# Nanobody Mutations at an Acyl Carrier Protein Interface

The target is an acyl carrier protein from Eubacteriales.

Target sequence: MEEKFKEIAARYCKGDIGEITDEMAIREDLGLSSLDLMTFLGDLEDEFDIEFDLEEDEQKLSNLRTVGDALCLLNSHMG

Starting nanobody, numbered sequentially along the chain: QVQLQESGGGLVQAGGSLRLSCAASGNLAFVFFMGWYRQAPGKERELVAGIDYFGDTNYADSVKGRFTISRDNAKNTVYLQMNSLKPEDTAVYYCAVEIVVSLRTNYLRAYWGQGTQVTVSS

This is the structural model for those sequences.
Amino acid sequence: MEEKFKEIAARYCKGDIGEITDEMAIREDLGLSSLDLMTFLGDLEDEFDIEFDLEEDEQKLSNLRTVGDALCLLNSHMG
Amino acid sequence: QVQLQESGGGLVQAGGSLRLSCAASGNLAFVFFMGWYRQAPGKERELVAGIDYFGDTNYADSVKGRFTISRDNAKNTVYLQMNSLKPEDTAVYYCAVEIVVSLRTNYLRAYWGQGTQVTVSS
């Protein structure tokens, strides 16, 4: 799961990031725009065959800042 | 459902300042964009200033250096500080918010305020 997650995230990274770590900031370290983040989350839905709930996941979705935040959101949907 | 409450417009002399506020309420899980548009009589509505999910800002060339957009995430409120106002800034100012509806299709829904009049006299 985490390896595939980071492979997908790498598609959106700007510059030469090297290995993606949980502590990295989505905007400042990886360089994702707001559109990149939206599209990235959509790719996660497709890859893992899940659907993020914009009401139930409101708190997590409104506060995504690090790679770890996004991984935590994904993990909450893995059953 | 998202609802917008605008305030802060009015009449001001050229060179003066105003601060517009727009408080958003409702389901705000993924606010893609918050911003201010304006429309003067006989003209098309134009983007004045915007702030995205990560807090990155964008300004119309005509207002750069004079207007500042900011956001209070705790109150879900966006502000437009308008300094050095000119008669050509006279318009109805509209708050707008774009919320993500579908991540897979990148579908957004826009919500608009009722508009607030800003009049700059010479």

Every structure and outcome here comes from computation, and none is a measurement.

## 1. Phe54Arg

Problem: Is Phe54Arg predicted to mature affinity?

Solution: No, it sharply erodes predicted affinity. The binder's Phe54, in CDR2, rests against target Ile26, Arg27, Ser33, Ser34 and Leu37. The mutant has no reliable docked structure, so its contacts are unknown. Arginine plausibly suits the site poorly because it brings positive charge beside target Arg27 and removes a ring from a partly greasy patch. The starting nanobody remains the working design.

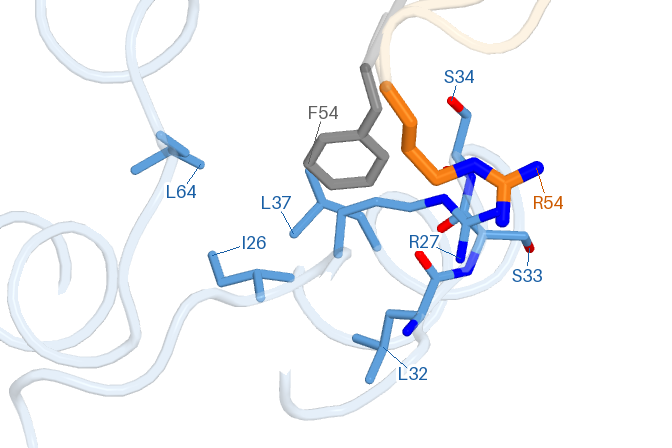
Phe54Arg, overlaid on the working design's pose near target Ile26, Arg27, Ser34 and Leu37, with the old side chain gray, the new one orange and target residues blue. Here and below, any dashes link polar atoms that lie close in one sampled model; the text counts only contacts that most of the models share.

## 2. Asp52Ser

Problem: How would Asp52Ser change the modelled interaction with the target?

Solution: It would weaken it greatly. In CDR2, Asp52 both hydrogen-bonds to target Ser34 and fits snugly against it. Serine keeps the bond but loses the fit. The binder's Phe54 gains a backbone hydrogen bond to Ser34, while its Ala29 loses one to target Ser62. Aspartate's shape or charge may help seat the loops, so the working design keeps it.

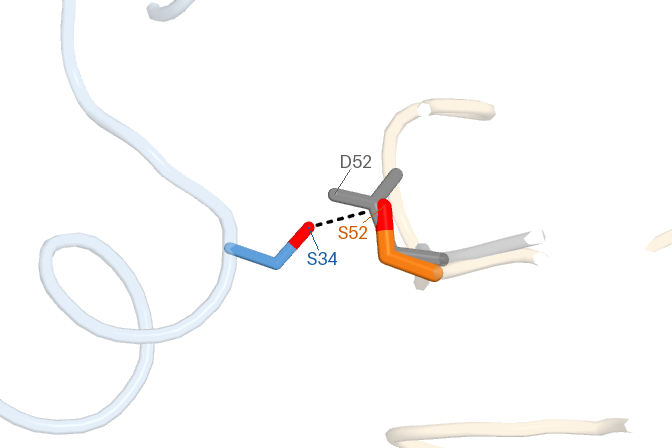
Asp52Ser beside target Ser34.

## 3. Phe32Ala + Asp56Lys

Problem: Relative to the working design, is Phe32Ala + Asp56Lys expected to raise or lower binding?

Solution: Lower it, most likely. Phe32 in CDR1 covers target Ser34, Leu35 and Met38, whereas alanine only grazes Ser34. Asp56 in CDR2 forms a salt bridge with target Arg27, which the like-charged lysine cannot replace. Either the lost hydrophobic cover or the charge reversal could be responsible, and neither mutation is kept.

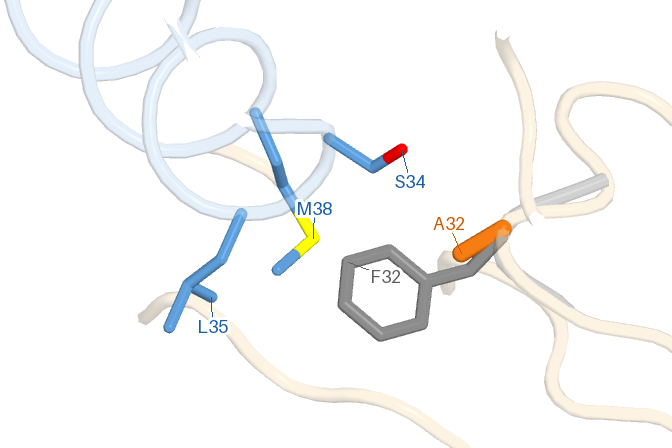
Phe32Ala near target Ser34, Leu35 and Met38.

## 4. Phe54Arg + Leu108Met

Problem: Would Phe54Arg + Leu108Met count as affinity-maturing in the model?

Solution: No, predicted affinity falls steeply. The CDR2 ring beside target Ile26 and Leu37 again becomes arginine, while CDR3's Leu108, which leans on target Met38, becomes another hydrophobic residue. No dependable pose emerges. Phe54Arg does this alone, so we learn only that methionine does not rescue it. The pair is dropped.

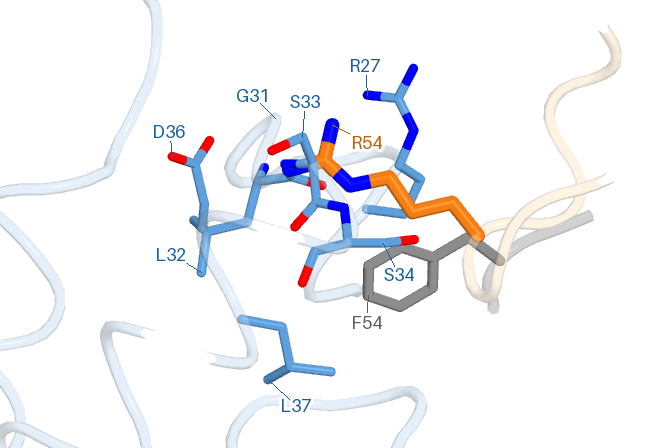
Phe54Arg, superimposed on the working design's pose near target Arg27, Ser33, Ser34 and Leu37.

## 5. Gly26Asn + Asp52Thr

Problem: What would Gly26Asn + Asp52Thr do to the predicted interaction?

Solution: It would weaken it severely. Gly26 in CDR1 brushes target Glu58, and asparagine finds no lasting partner. Thr52 behaves like serine, bonding to target Ser34 without aspartate's close fit. Binder Ala29 again loses its backbone bond to target Ser62, and binder Phe32 lets go of target Met38. The resemblance to mutant 2 points toward position 52, although Asn26 may contribute. Both are discarded.

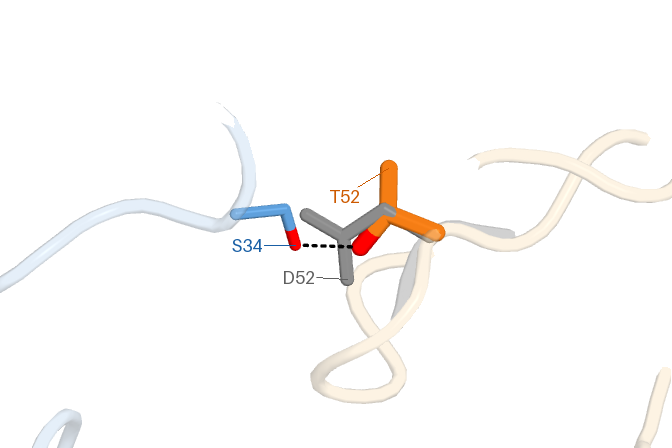
Asp52Thr beside target Ser34.

## 6. Phe54Arg + Leu103Pro

Problem: Should Phe54Arg + Leu103Pro raise or lower predicted binding compared with the working design?

Solution: Lower it, and by a wide margin. Besides losing its CDR2 ring, the binder loses CDR3's Leu103, which nestles among target Met38, Leu41, Glu45 and Phe52. Proline is shorter and restricts the backbone, but the mutant cannot be placed with confidence, and Phe54Arg is enough to explain that. The working design stands.

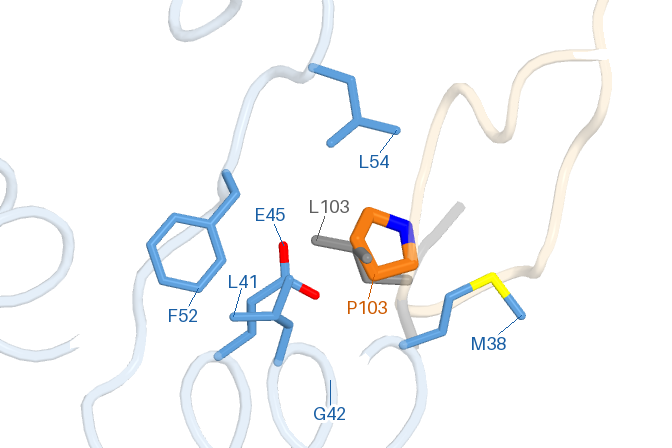
Leu103Pro near target Met38, Leu41, Glu45 and Phe52.

## 7. Val101Thr

Problem: Is Val101Thr expected to be an affinity-maturing change?

Solution: No, predicted affinity stays about flat. Val101 in CDR3 only skims target Leu54, as does the similarly shaped threonine. The binder's Asp52 and Tyr53 lose some contact with target Ser34, without evident cost. So marginal a position seems able to accept a hydroxyl in place of a methyl. Valine stays.

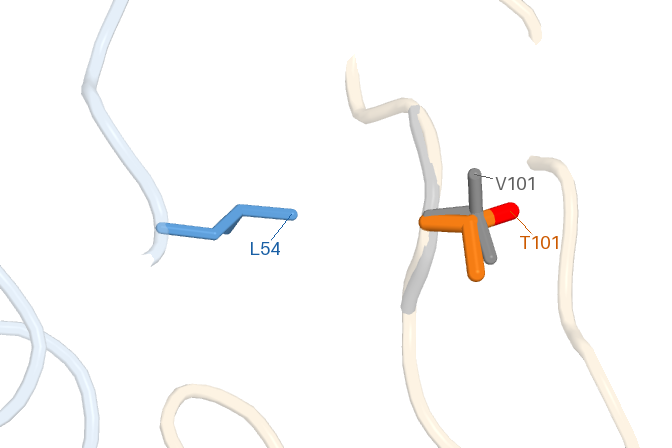
Val101Thr beside target Leu54.

## 8. Asn106Gly

Problem: How would Asn106Gly alter the computed interaction?

Solution: It likely would not change its strength. Asn106 in CDR3 lies against target Met38 and hydrogen-bonds to target Thr39. Glycine loses that bond and hardly reaches Met38, from which binder Phe32 also withdraws. These contacts appear dispensable, perhaps because a polar side chain bonds nearly as well with water. With nothing gained, asparagine stays.

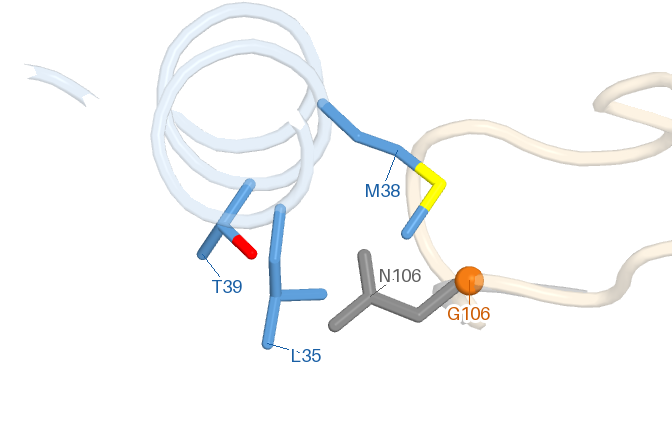
Asn106Gly near target Leu35, Met38 and Thr39.

## 9. Ala29Gly + Arg104Ser

Problem: Against the working design, would Ala29Gly + Arg104Ser be expected to raise or lower binding?

Solution: Lower it drastically, most likely. Ala29 in CDR1 tucks against target Leu54, Glu58 and Leu61. Arg104 in CDR3 forms salt bridges with target Glu45 and Asp46 and hydrogen-bonds to the backbone of target Glu45 and Ile50. The mutant yields no trustworthy complex. Glycine removes a methyl and adds flexibility, while serine lacks arginine's reach and charge, so either could be the cause. Neither is retained.

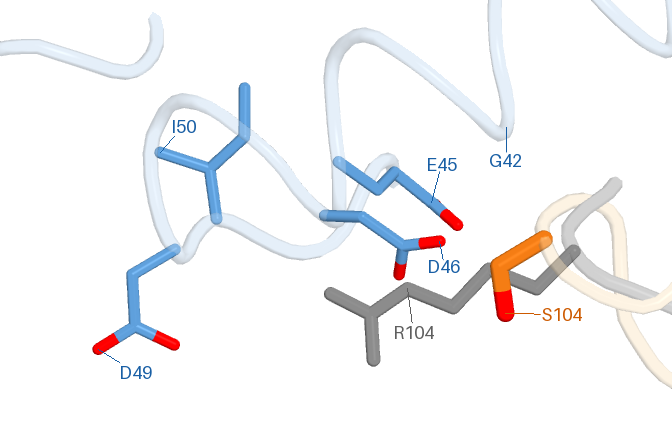
Arg104Ser near target Glu45, Asp46 and Ile50.

## 10. Phe54Asn + Arg104Met

Problem: Does the model treat Phe54Asn + Arg104Met as affinity-maturing?

Solution: No, it predicts a major loss. Asparagine offers little hydrophobic surface to target Ile26 and Leu37, and methionine, though long, cannot form salt bridges with target Glu45 and Asp46. The binding pose is again unresolved. The result fits a need for both the ring and the charge without separating them, and the working design keeps both.

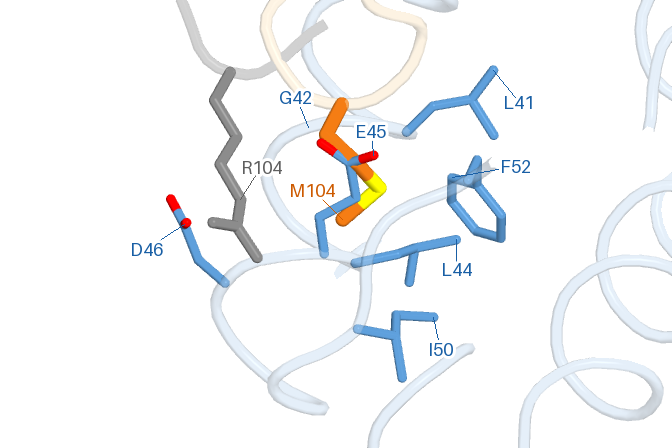
Arg104Met, laid over the working design's pose near target Glu45, Asp46 and Ile50.

## 11. Phe30Ser + Leu108Glu

Problem: How would Phe30Ser + Leu108Glu affect the predicted interaction?

Solution: It would weaken it dramatically. Phe30 in CDR1 sits on a hydrophobic helix face formed by target Leu37, Met38 and Leu41, and binder Leu108 also meets Met38. The mutant has no convincing pose. Serine probably leaves that face uncovered, and glutamate adds negative charge near an already acidic target. Their separate costs are unknown, and both are dropped.

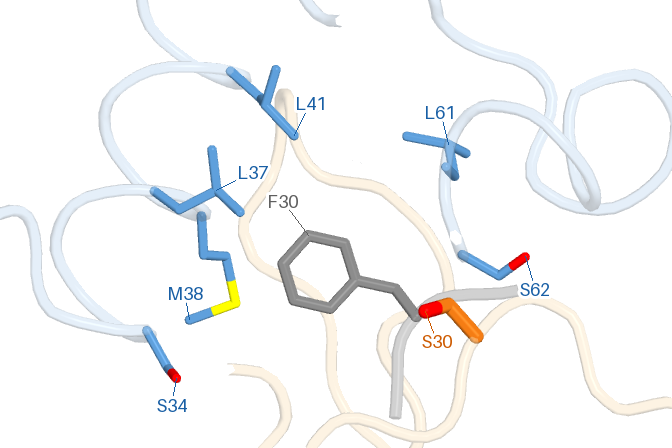
Phe30Ser, overlaid on the working design's pose near target Leu37, Met38 and Leu41.

## 12. Phe32Leu + Leu108Thr

Problem: Relative to the working design, is Phe32Leu + Leu108Thr predicted to raise or lower binding?

Solution: Raise it, most likely. Leu32 preserves the ring's contacts with target Ser34, Leu35 and Met38, and Thr108 still meets Met38. Elsewhere, binder Asn27 gains a hydrogen bond to the backbone of target Leu54, and the backbone of binder Arg104 gains one to target Glu45. Smaller side chains may let the loops settle better, though neither mutation can be credited individually. This mutant becomes the working design.

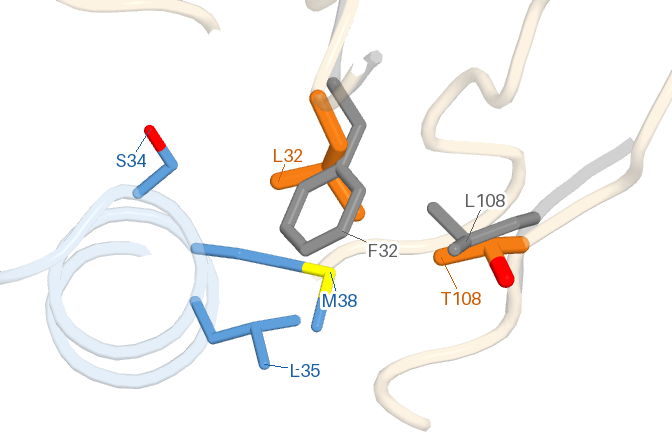
Phe32Leu + Leu108Thr near target Ser34, Leu35 and Met38.

## 13. Phe30Trp + Leu103Ile

Problem: Would Phe30Trp + Leu103Ile be predicted to mature affinity?

Solution: No, it heavily erodes modelled affinity. Trp30 keeps target Leu37, Met38 and Leu41 and also reaches Leu61, while Ile103 trades target Met38 for Leu54. However, binder Ala29 pulls away from target Glu58 and Leu61, and binder Asn27 loses its new hydrogen bond. The larger ring may crowd CDR1, or isoleucine's branching may fit poorly. The working design remains mutant 12.

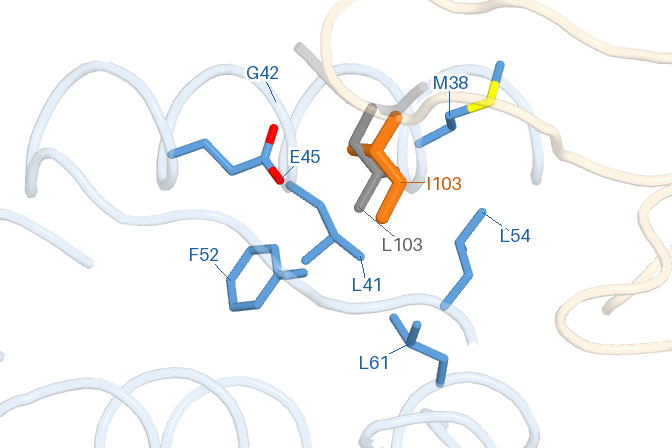
Leu103Ile near target Met38, Leu41, Phe52 and Leu54.

## 14. Leu28Phe + Leu32Lys

Problem: How would Leu28Phe + Leu32Lys change the modelled interaction?

Solution: It would weaken it greatly. In the working design, CDR1's Leu28 lightly contacts target Glu58 and Ser62; Phe28 makes a backbone hydrogen bond to Glu58. Lys32 leaves target Met38 and merely grazes Ser34 and Leu35. Binder Asn106 bonds to target Thr39, but both hydrogen bonds gained in mutant 12 disappear. A charge on this largely nonpolar patch is a plausible cause, though Phe28 cannot be cleared. Neither is kept.

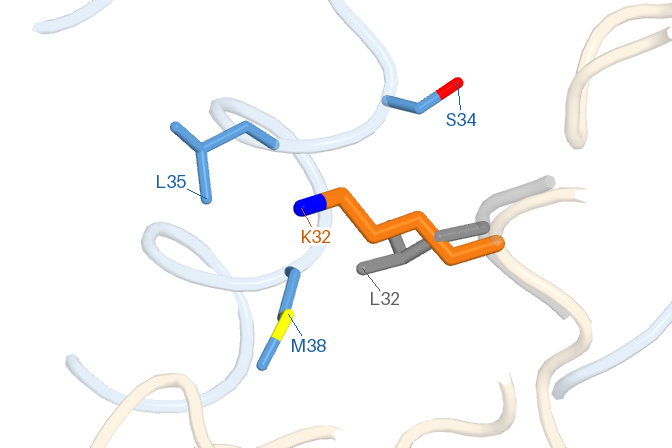
Leu32Lys near target Ser34, Leu35 and Met38.

## 15. Leu103Phe

Problem: Compared with the working design, is Leu103Phe expected to raise or lower binding?

Solution: Raise it, in all likelihood. Phenylalanine retains leucine's contacts with target Met38, Leu41, Glu45 and Phe52 and extends to Leu61. Binder Asn27 also settles against target Leu54, while binder Leu32 loses touch with target Met38. As the only mutation, the ring earns the credit, probably by filling this hydrophobic hollow more completely. It joins the working design.

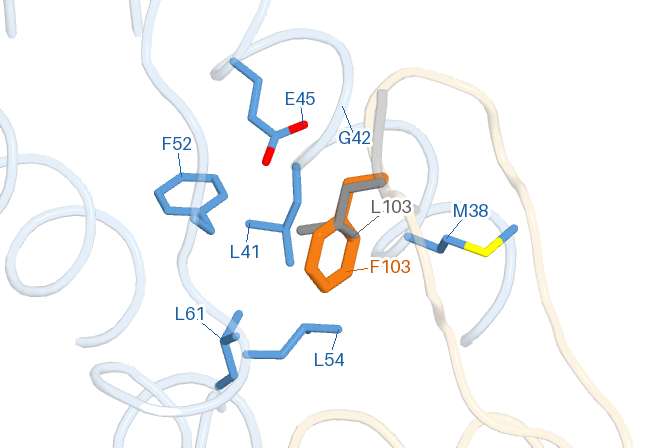
Leu103Phe near target Met38, Leu41, Glu45, Phe52 and Leu61.

## 16. Asn106Ser

Problem: Would Asn106Ser be considered affinity-maturing in the model?

Solution: No, predicted affinity is essentially level. Asn106 now rests only on target Met38, and serine makes just glancing contact with Met38 and Thr39. As with glycine, shortening this CDR3 side chain seems to matter little. Asparagine remains.

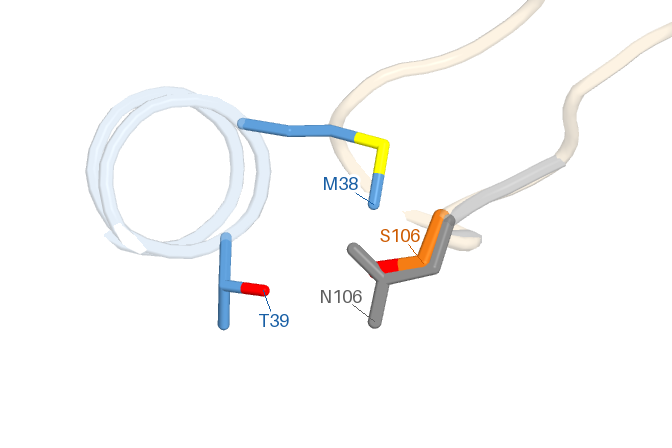
Asn106Ser near target Met38 and Thr39.

## What the target wants

The best design overall is mutant 15, carrying Phe32Leu + Leu103Phe + Leu108Thr. It has a confidently modelled interface and is predicted to bind far better than the starting nanobody.

Final sequence: QVQLQESGGGLVQAGGSLRLSCAASGNLAFVLFMGWYRQAPGKERELVAGIDYFGDTNYADSVKGRFTISRDNAKNTVYLQMNSLKPEDTAVYYCAVEIVVSFRTNYTRAYWGQGTQVTVSS

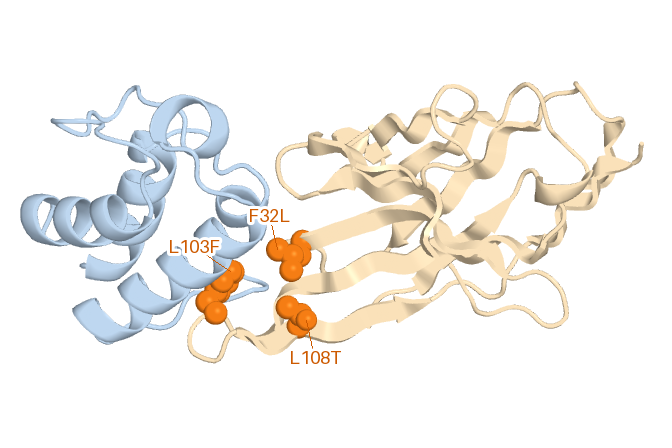
The final complex, with the target pale blue, the binder pale orange and side chains that differ from the start shown as orange spheres.

The predictions favor hydrophobic cover for the target's helical surface around Leu35, Leu37, Met38 and Leu41. On the binder, that means phenylalanine at 30, phenylalanine over leucine at 103, and leucine at 32 paired with threonine at 108. Binder Phe54 covers the neighboring patch at target Ile26 and Leu37, and the unmutated Tyr53 hydrogen-bonds to the backbone of target Leu61 and Leu64.

Around this core, they favor keeping binder Asp52 against target Ser34, Asp56 opposite target Arg27, Arg104 at target Glu45 and Asp46, and Ala29 beside target Leu61. The evidence is direct for Asp52 but comes from paired mutations for the rest. Binder positions 101 and 106 tolerate the substitutions tried, without benefit.

The predictions argue most clearly against arginine at binder position 54 and serine at 52. Paired mutations also caution against charged or very small residues on the hydrophobic patches, and against extra bulk that displaces CDR1.